A nanobody against the Pol polyprotein of transposon TNT 1-94

The starting design is a 114-residue nanobody that sits on a mostly helical face of its target, a sequence from the retrovirus-related Pol polyprotein of the rosid transposon TNT 1-94.

Target: MKKKYQGTTRAKRQQLQLLRSEFETLRMKSGELVTDYFSQTMAIVNKMRIHDNKTEDVTIVEKILRSMTPKFNFVVCSIGKSNDIDELSIDELQSSLLIHEHKINKQGK

Starting nanobody: QVQLVESGGGLVQAEGSLRLSCLVSGDGDLDYVMGWYRQAPGKQREFVARITYFGKTRYADSVRGRFTISKDNSKKTLYLQMGSLQPEDTAVYYCRLSSSYSYWGQGTQVTVSS

In silico complex, binder last:
């Protein structure tokens, strides 16, 4: 049948616009853990994907890299300029950042 | 709002060169993944080249070694330098800016005669 959820279609468009804005503005906060930042980011990404958002993984990876706090600057630049960035999964990115976070925390003690 | 305006297309002989430009205006900047796509008549739009925020490039196999993508942040402009052009490169070329939403330009025609 042709029946549409016209009211829900407008509400879904508005929700997707809010999710996109939230995604674009979200940054890792000072003192925040990598796991917490990734949880927030992926919650937004997953919600956008429910609304058929087709954001490519490289865009998400680059957004995450741009959003890290300055403590991560060296590893961020290393990953961002690597030859395999198109092949890097979001899970692999998180693993790399967690390893670096652990090293930073050990050195601070 | 982001607006993308392509320019630099035209008619060129085979083995010639052409430089495409894409001006980013409005709220846009070059902090995003940007790229070039092309569409020949009756075909789907296909990937040509892209450049990331960190400057990492990727090319379609059909253009690798002949095309160079670059950007100039001070001019808010993305470029595609096309060399060794062939008739198969004839298409409308589109600039793309990829954030959580994709912005597209209106396209610029490139025609390569043999």
């Amino acid at each position: 049948m042709k029946k549409k959820y016209q009211g829900t279609t407008r509400a879904k468009r508005q929700q997707l616009q809010l999710l996109r804005s939230e995604f674009e503005t979200l940054r890792m906060k000072s003192g925040e853990l990598v796991t917490d930042y990734f949880s927030q980011t992926m919650a937004i990404v997953n919600k956008m994907r429910i609304h058929d958002n087709k954001t490519e993984d490289v865009t998400i990876v680059e957004k995450i890299l741009r959003s890290m706090t300055p403590k991560f600057n060296f590893v961020v630049c290393s990953i961002g300029k690597s030859n395999d960035i198109d092949e890097l999964s979001i899970d692999e990115l998180q693993s790399s950042l967690l390893i670096h976070e652990h090293k930073i925390n050990k050195q601070g003690k | 709002q982001v607006q993308l305006v392509e320019s630099g297309g035209g008619l060129v002989q085979a083995e010639g060169s052409l430089r495409l430009s894409c001006l980013v205006s409005g709220d846009g900047d070059l902090d995003y993944v940007m790229g070039w796509y092309r569409q020949a008549p009756g075909k789907q739009r296909e990937f040509v080249a892209r450049i990331t925020y960190f400057g990492k490039t990727r090319y379609a196999d059909s253009v690798r070694g002949r095309f160079t993508i670059s950007k100039d942040n001070s001019k808010k402009t993305l470029y595609l330098q096309m060399g060794s052009l062939q008739p198969e490169d004839t298409a409308v070329y589109y600039c793309r800016l990829s954030s959580s939403y994709s912005y597209w330009g209106q396209g610029t025609q490139v025609t390569v005669s043999s």

Numbering runs sequentially along each chain and follows no antibody scheme. In CDR2, Thr52, Tyr53 and Phe54 gather around the target's Glu62, while Arg50 and Arg58 form salt bridges with its Asp86. CDR1 touches the target's Arg66, and CDR3 lies against its Arg20, Phe23 and Glu24. All structures and binding effects here are computed, and only experiments could confirm them. Each design is compared with the incumbent, the best one so far.

1. The first design combines D31E, Y53F and Y101F. Asp31 hydrogen-bonds through its backbone to the target's Arg66, Tyr53 packs on that arginine and makes a backbone bond to Glu62, and Tyr101 rests on Arg20. With these mutations, predicted affinity falls. No reliable pose emerges, so I cannot tell whether the longer acid or a missing hydroxyl is responsible.

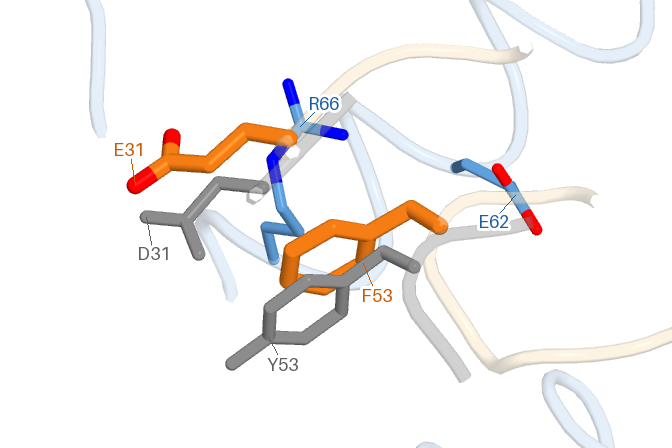
Y53F and D31E near the target's Glu62 and Arg66, with old side chains in gray, new ones in orange and target residues in blue. Dashes in these pictures mark polar contacts in a single prediction; a bond that most other predictions lack is treated as absent in the text.

2. Next come Y53D, R58A and S98A. Tyr53 lies on the target's Arg66, Arg58 pairs with its Asp86, and Ser98 grazes its Thr59. Against the target, these make for a worse predicted binder, with no dependable placement. Losing an aromatic ring and a salt bridge together could be costly, particularly with a new acid near the target's Glu62.

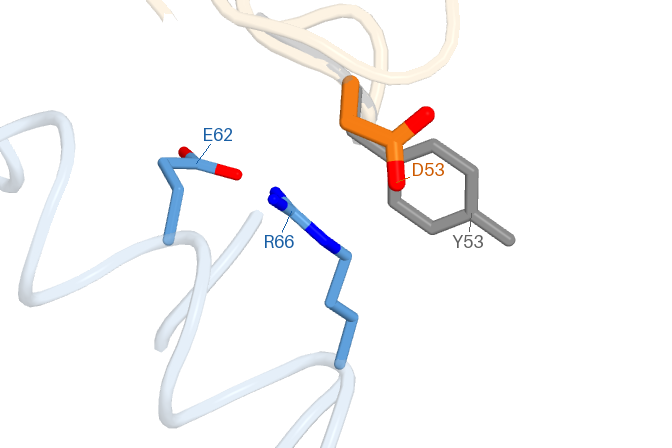
Y53D with the target's Glu62 and Arg66.

3. K56S shortens a CDR2 lysine that packs on the target's Ser82 and Asn83 and hydrogen-bonds to the latter. I'd call it a winner for predicted binding, and it becomes the incumbent. Ser56 bonds to the backbone of Ser82, Val33 now reaches the target's Glu62, and Arg58 stops packing on Asp86 but keeps the salt bridge. The gain may reflect a small resettling of the loops more than a preference for serine.

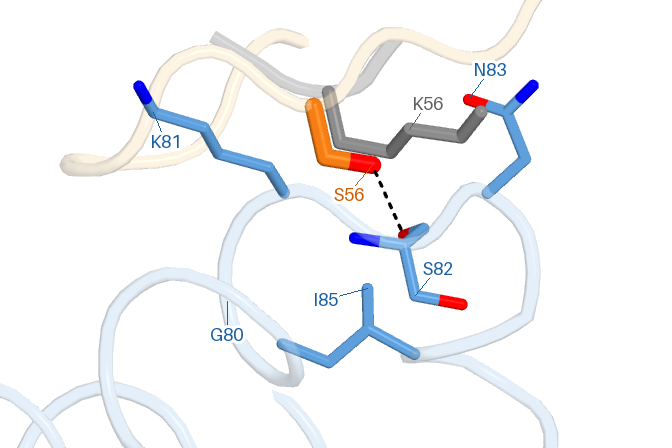
K56S beside the target's Ser82, Asn83 and Ile85.

4. Y32W, V33I and S100R enlarge three side chains. Tyr32 only brushes the target's Glu24 and Arg66, Val33 packs on Glu62, and Ser100 nestles against Arg20, Phe23 and Met48 while bonding to Glu24 and Thr55. The model expects binding to fall sharply, and it finds no convincing pose. Crowding is plausible, as is repulsion between Arg100 and the target's Arg20.

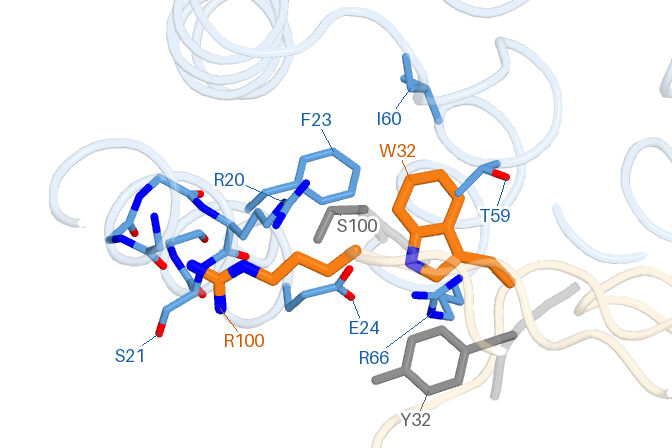
S100R and Y32W, overlaid on the earlier pose, near the target's Arg20, Phe23, Glu24 and Thr59.

5. This design carries F54E, R96N and Y101W. Phe54 packs on the target's Glu62, Leu65, Val76 and Gly80, Arg96 forms a salt bridge with its Glu56, and Tyr101 leans on its Arg20. In this variant, the modelled interaction is greatly weakened and the pose is uncertain. I suspect Glu54 most, since it would put a charge on a largely nonpolar patch beside another glutamate, but the other mutations may contribute.

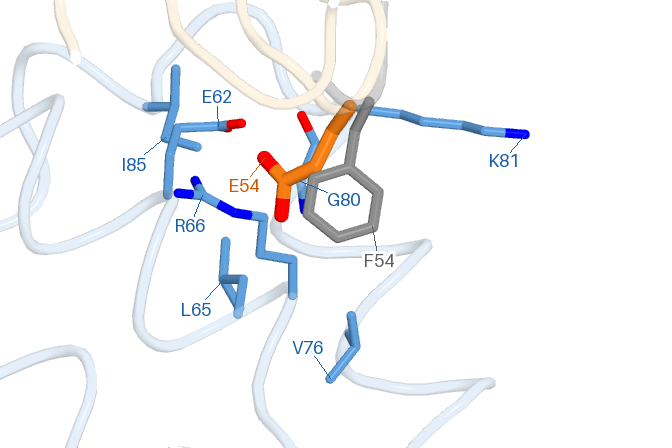
F54E, overlaid on the earlier pose, among the target's Glu62, Leu65, Val76 and Gly80.

6. Y32K, T52Y and F54N alter the lightly engaged Tyr32 and two residues that pack on the target's Glu62, Thr52 and Phe54. When they enter the incumbent, predicted binding declines steeply. The nanobody has no clear docking position. Asparagine would cover the target's Leu65 and Val76 poorly, and tyrosine may be too large for the threonine's place.

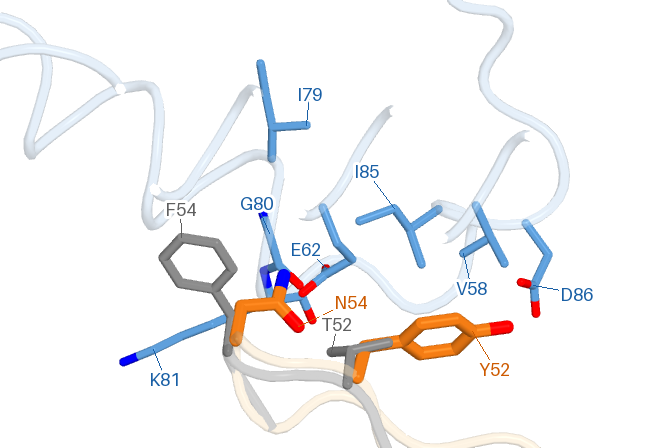
F54N and T52Y, overlaid on the earlier pose, near the target's Val58, Glu62, Gly80 and Ile85.

7. D31S replaces the aspartate whose backbone bonds to the target's Arg66. Through this mutation the binder loses a charge, and its predicted affinity holds about steady. Ser31 makes the same backbone bond, which suggests that the carboxylate adds little here. The incumbent keeps Asp31.

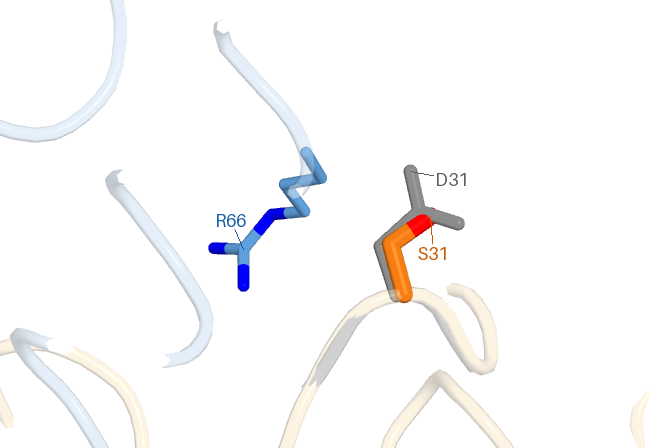
D31S next to the target's Arg66.

8. D31Y, S56N and S100R arrive together. Asp31 bonds to the target's Arg66, Ser56 to the backbone of its Ser82, and Ser100 sits among its Arg20, Phe23 and Glu24. The combination makes for a far worse predicted binder, without a trustworthy pose. Both designs containing Arg100 have now fared badly, which casts suspicion on it, although neither tests it alone.

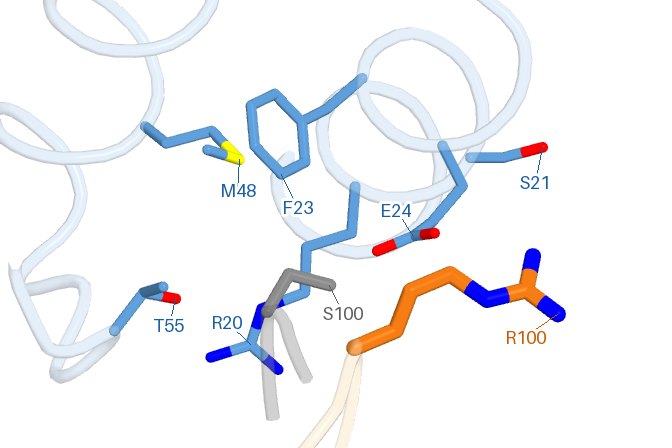
S100R with the target's Arg20, Phe23, Glu24 and Met48.

9. Here the mutations are T52A, R58G and S99P. Thr52 packs on the target's Glu62, Arg58 pairs with Asp86, and Ser99 skims Glu24, Thr55 and Thr59. I'd call this set a heavy loser for predicted binding. With the pose unresolved, I can only infer that trimming CDR2 removes useful contacts, or that glycine and proline disturb the loop shapes.

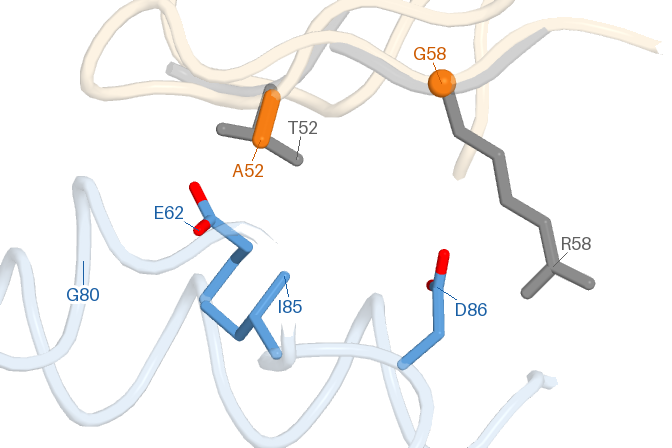
T52A and R58G, overlaid on the earlier pose, near the target's Glu62, Ile85 and Asp86.

10. V33P puts proline at the end of CDR1, where valine packs on the target's Glu62. The model expects binding to rise substantially, and this becomes the incumbent. Pro33 packs on the target's Thr59 instead. Phe54 gains a backbone hydrogen bond to Glu62, Ser98 gains one to Thr59, and Arg58 packs on Asp86 again. Proline restricts the backbone, so it may hold CDR1 in a shape that seats the neighboring loops better.

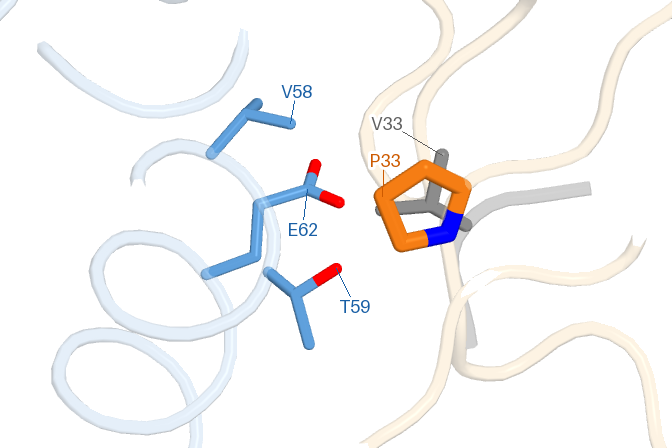
V33P facing the target's Val58, Thr59 and Glu62.

11. Y32N, S56K and S98D touch all three loops. Tyr32 now bonds to the target's Glu24 and packs on it and Thr59, Ser56 is only loosely near Ser82, Asn83 and Ile85, and the Ser98 backbone bonds to Thr59. In this variant, the computed interaction is much weaker, and no pose is well supported. Removing the ring at 32, or adding an acid at 98 near an acidic stretch of the target, could explain it.

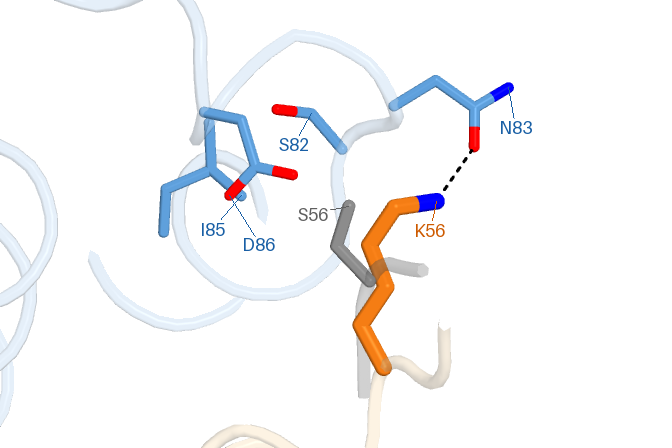
S56K near the target's Ser82, Asn83, Ile85 and Asp86.

12. S56K appears again, with R58K and S98A. Ser56 makes only glancing contact, Arg58 packs on the target's Asp86, and Ser98 bonds to its Thr59. When these enter the incumbent, predicted binding improves, and all are carried forward. Lys56 stretches over the target's Lys81, Ser82 and Ile85 and hydrogen-bonds to Asn83. Ala98 keeps the backbone bond, while Lys58 hardly reaches Asp86 and Phe54 loses contact with Arg66. The lysine's reach at 56 may help now that Pro33 is present, though the credit cannot be divided.

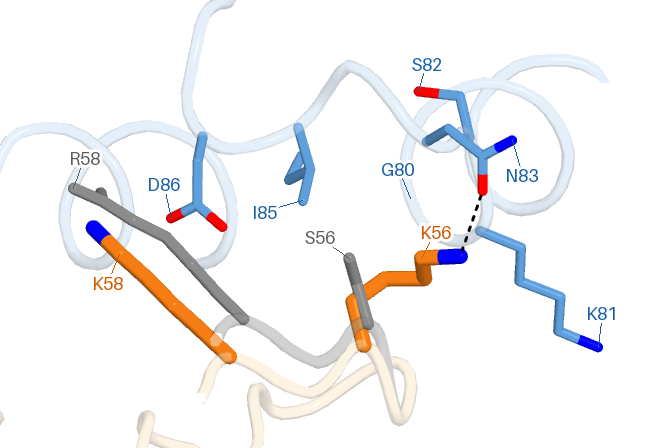
S56K and R58K by the target's Lys81, Ser82, Asn83, Ile85 and Asp86.

13. S100L changes a serine that packs on the target's Arg20, Phe23 and Met48, hydrogen-bonds to Glu24, and makes backbone bonds to Asn53 and Thr55. Through this mutation the binder's predicted affinity falls, so the serine stays. Leu100 packs on Phe23, Met48 and Thr55, but of the hydrogen bonds only that to Thr55 survives. Tyr32 and Tyr53 gain some packing, while Lys56 slips off the target's Lys81 and Ser82. In this setting, the added nonpolar contact apparently does not repay the losses.

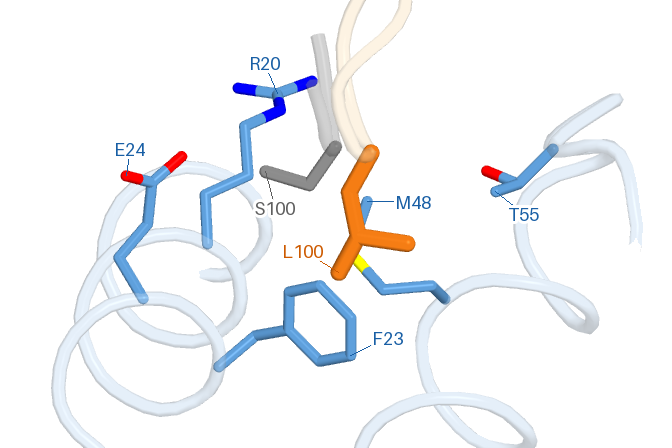
S100L among the target's Arg20, Phe23, Glu24, Met48 and Thr55.

14. S102P alters a CDR3 serine with no persistent target contact. It makes for an essentially unchanged predicted binder and is not kept. Pro102 also stays clear of the target, so any stiffening it brings seems to matter little.

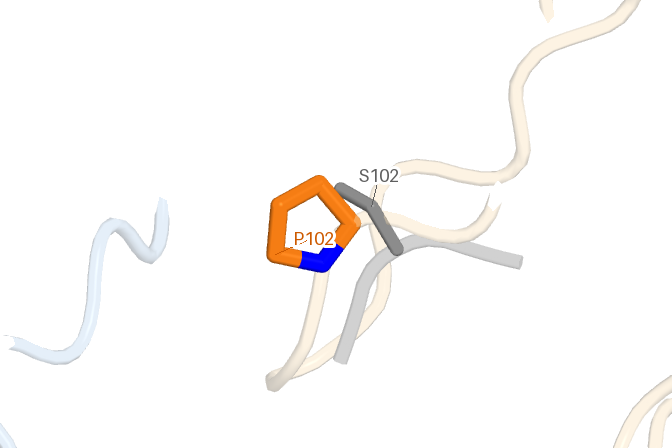
S102P, with no target residue close enough to be drawn.

15. Y32F, T52S and Y53H are fairly conservative mutations. Tyr32 bonds to the target's Glu24 and packs on Thr59, Thr52 both bonds to and packs on Glu62, and Tyr53 lies on Arg66. I'd call the trio a big loser for predicted binding. Phe32 keeps its packing without the hydrogen bond, and His53 keeps the tyrosine's contacts. Ser52, however, nearly lets go of Glu62, and Phe54 loses its backbone bond to that glutamate. The loosened hold on Glu62 is my leading explanation, though no mutation is isolated.

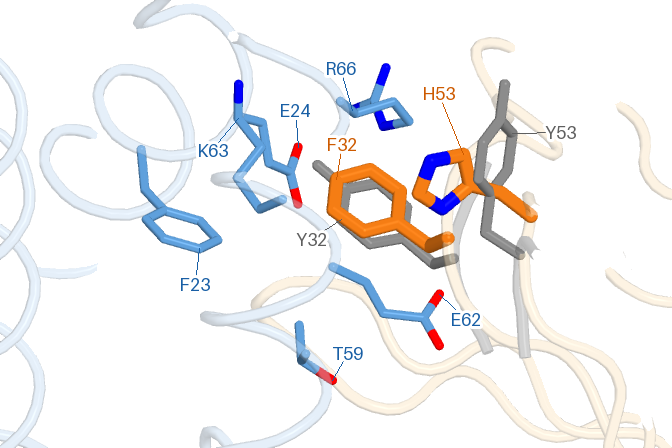
Y32F and Y53H near the target's Glu24, Thr59, Glu62 and Arg66.

16. F54Y adds a hydroxyl to the ring that packs on the target's Glu62, Leu65, Val76, Gly80 and Lys81. The model expects binding to hold, and the incumbent keeps phenylalanine. Tyr54 covers much the same patch, trading Lys81 for Arg66, while Tyr32 loses contact with the target's Glu24. The ring itself seems to be what matters.

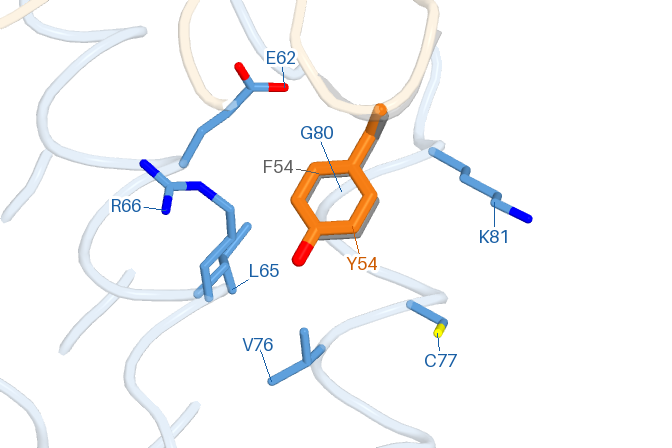
F54Y against the target's Glu62, Leu65, Arg66, Val76 and Gly80.

17. L30I joins Y32F and S100L. Leu30 has no lasting target contact, while Tyr32 and Ser100 both hydrogen-bond to the target's Glu24. In this variant, the predicted interaction is strengthened, and it becomes the incumbent. The pose shifts: Phe32 packs on the target's Phe23, Glu24, Thr59 and Lys63, and Leu100 on its Arg20, Phe23, Val45, Met48 and Thr55. Ile30 stays out of contact. Asp29 gains a salt bridge to the target's Arg66 and Thr52 reaches its Val58, while Phe54 leaves Val76 and Lys56 leaves Lys81 and Ser82. Since S100L alone lowered predicted binding, the mutations probably cooperate, perhaps by letting both nonpolar side chains settle around the target's Phe23.

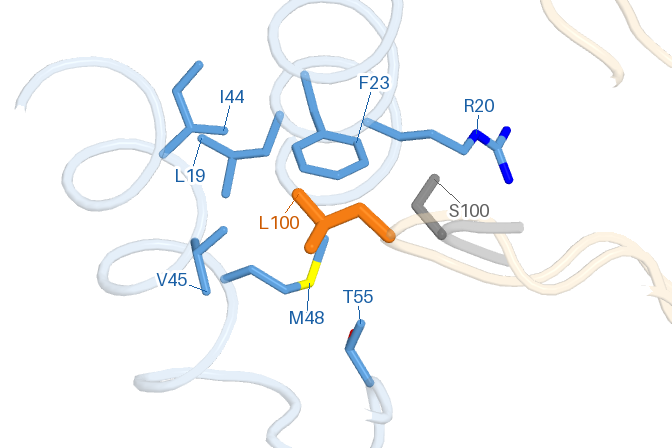
S100L with the target's Arg20, Phe23, Val45, Met48 and Thr55.

Design 17 is the best overall, with a confidently modelled interface and far better predicted binding than the start. It carries L30I, Y32F, V33P, R58K, S98A and S100L, with position 56 back at lysine.

Final nanobody: QVQLVESGGGLVQAEGSLRLSCLVSGDGDIDFPMGWYRQAPGKQREFVARITYFGKTKYADSVRGRFTISKDNSKKTLYLQMGSLQPEDTAVYYCRLASLYSYWGQGTQVTVSS

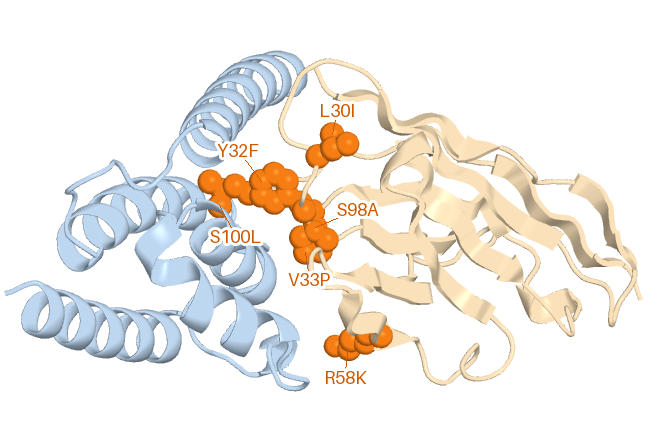
The final complex, with the target in pale blue, the binder in pale orange and side chains that differ from the start as orange spheres.

The predictions favor a binder that holds two regions of this target. Around the target's Glu62, they favor threonine at binder position 52, tyrosine at 53 against Arg66, and phenylalanine or tyrosine at 54 over Leu65 and Gly80. Nearby, Arg50 pairs with the target's Asp86, and Lys56 reaches its Asn83 and Ile85. Proline at 33, against the target's Thr59, gives the clearest predicted gain from a single mutation.

Around the target's Phe23 and Met48, the predictions favor Leu100 when Phe32 and Ile30 accompany it, and serine in the earlier setting. Ser99 and Tyr103 then supply hydrogen bonds to the target's Glu24, while Tyr101 lies along the helix bearing its Arg13 and Arg20. Binder positions 31 and 98 bond through the backbone and accept small side chains, and 102 tolerates proline. The predictions argue against arginine at 100, acids at 53, 54 or 98, loss of the ring at 32 or 54, and resizing Thr52, although each of these warnings comes from designs with several mutations.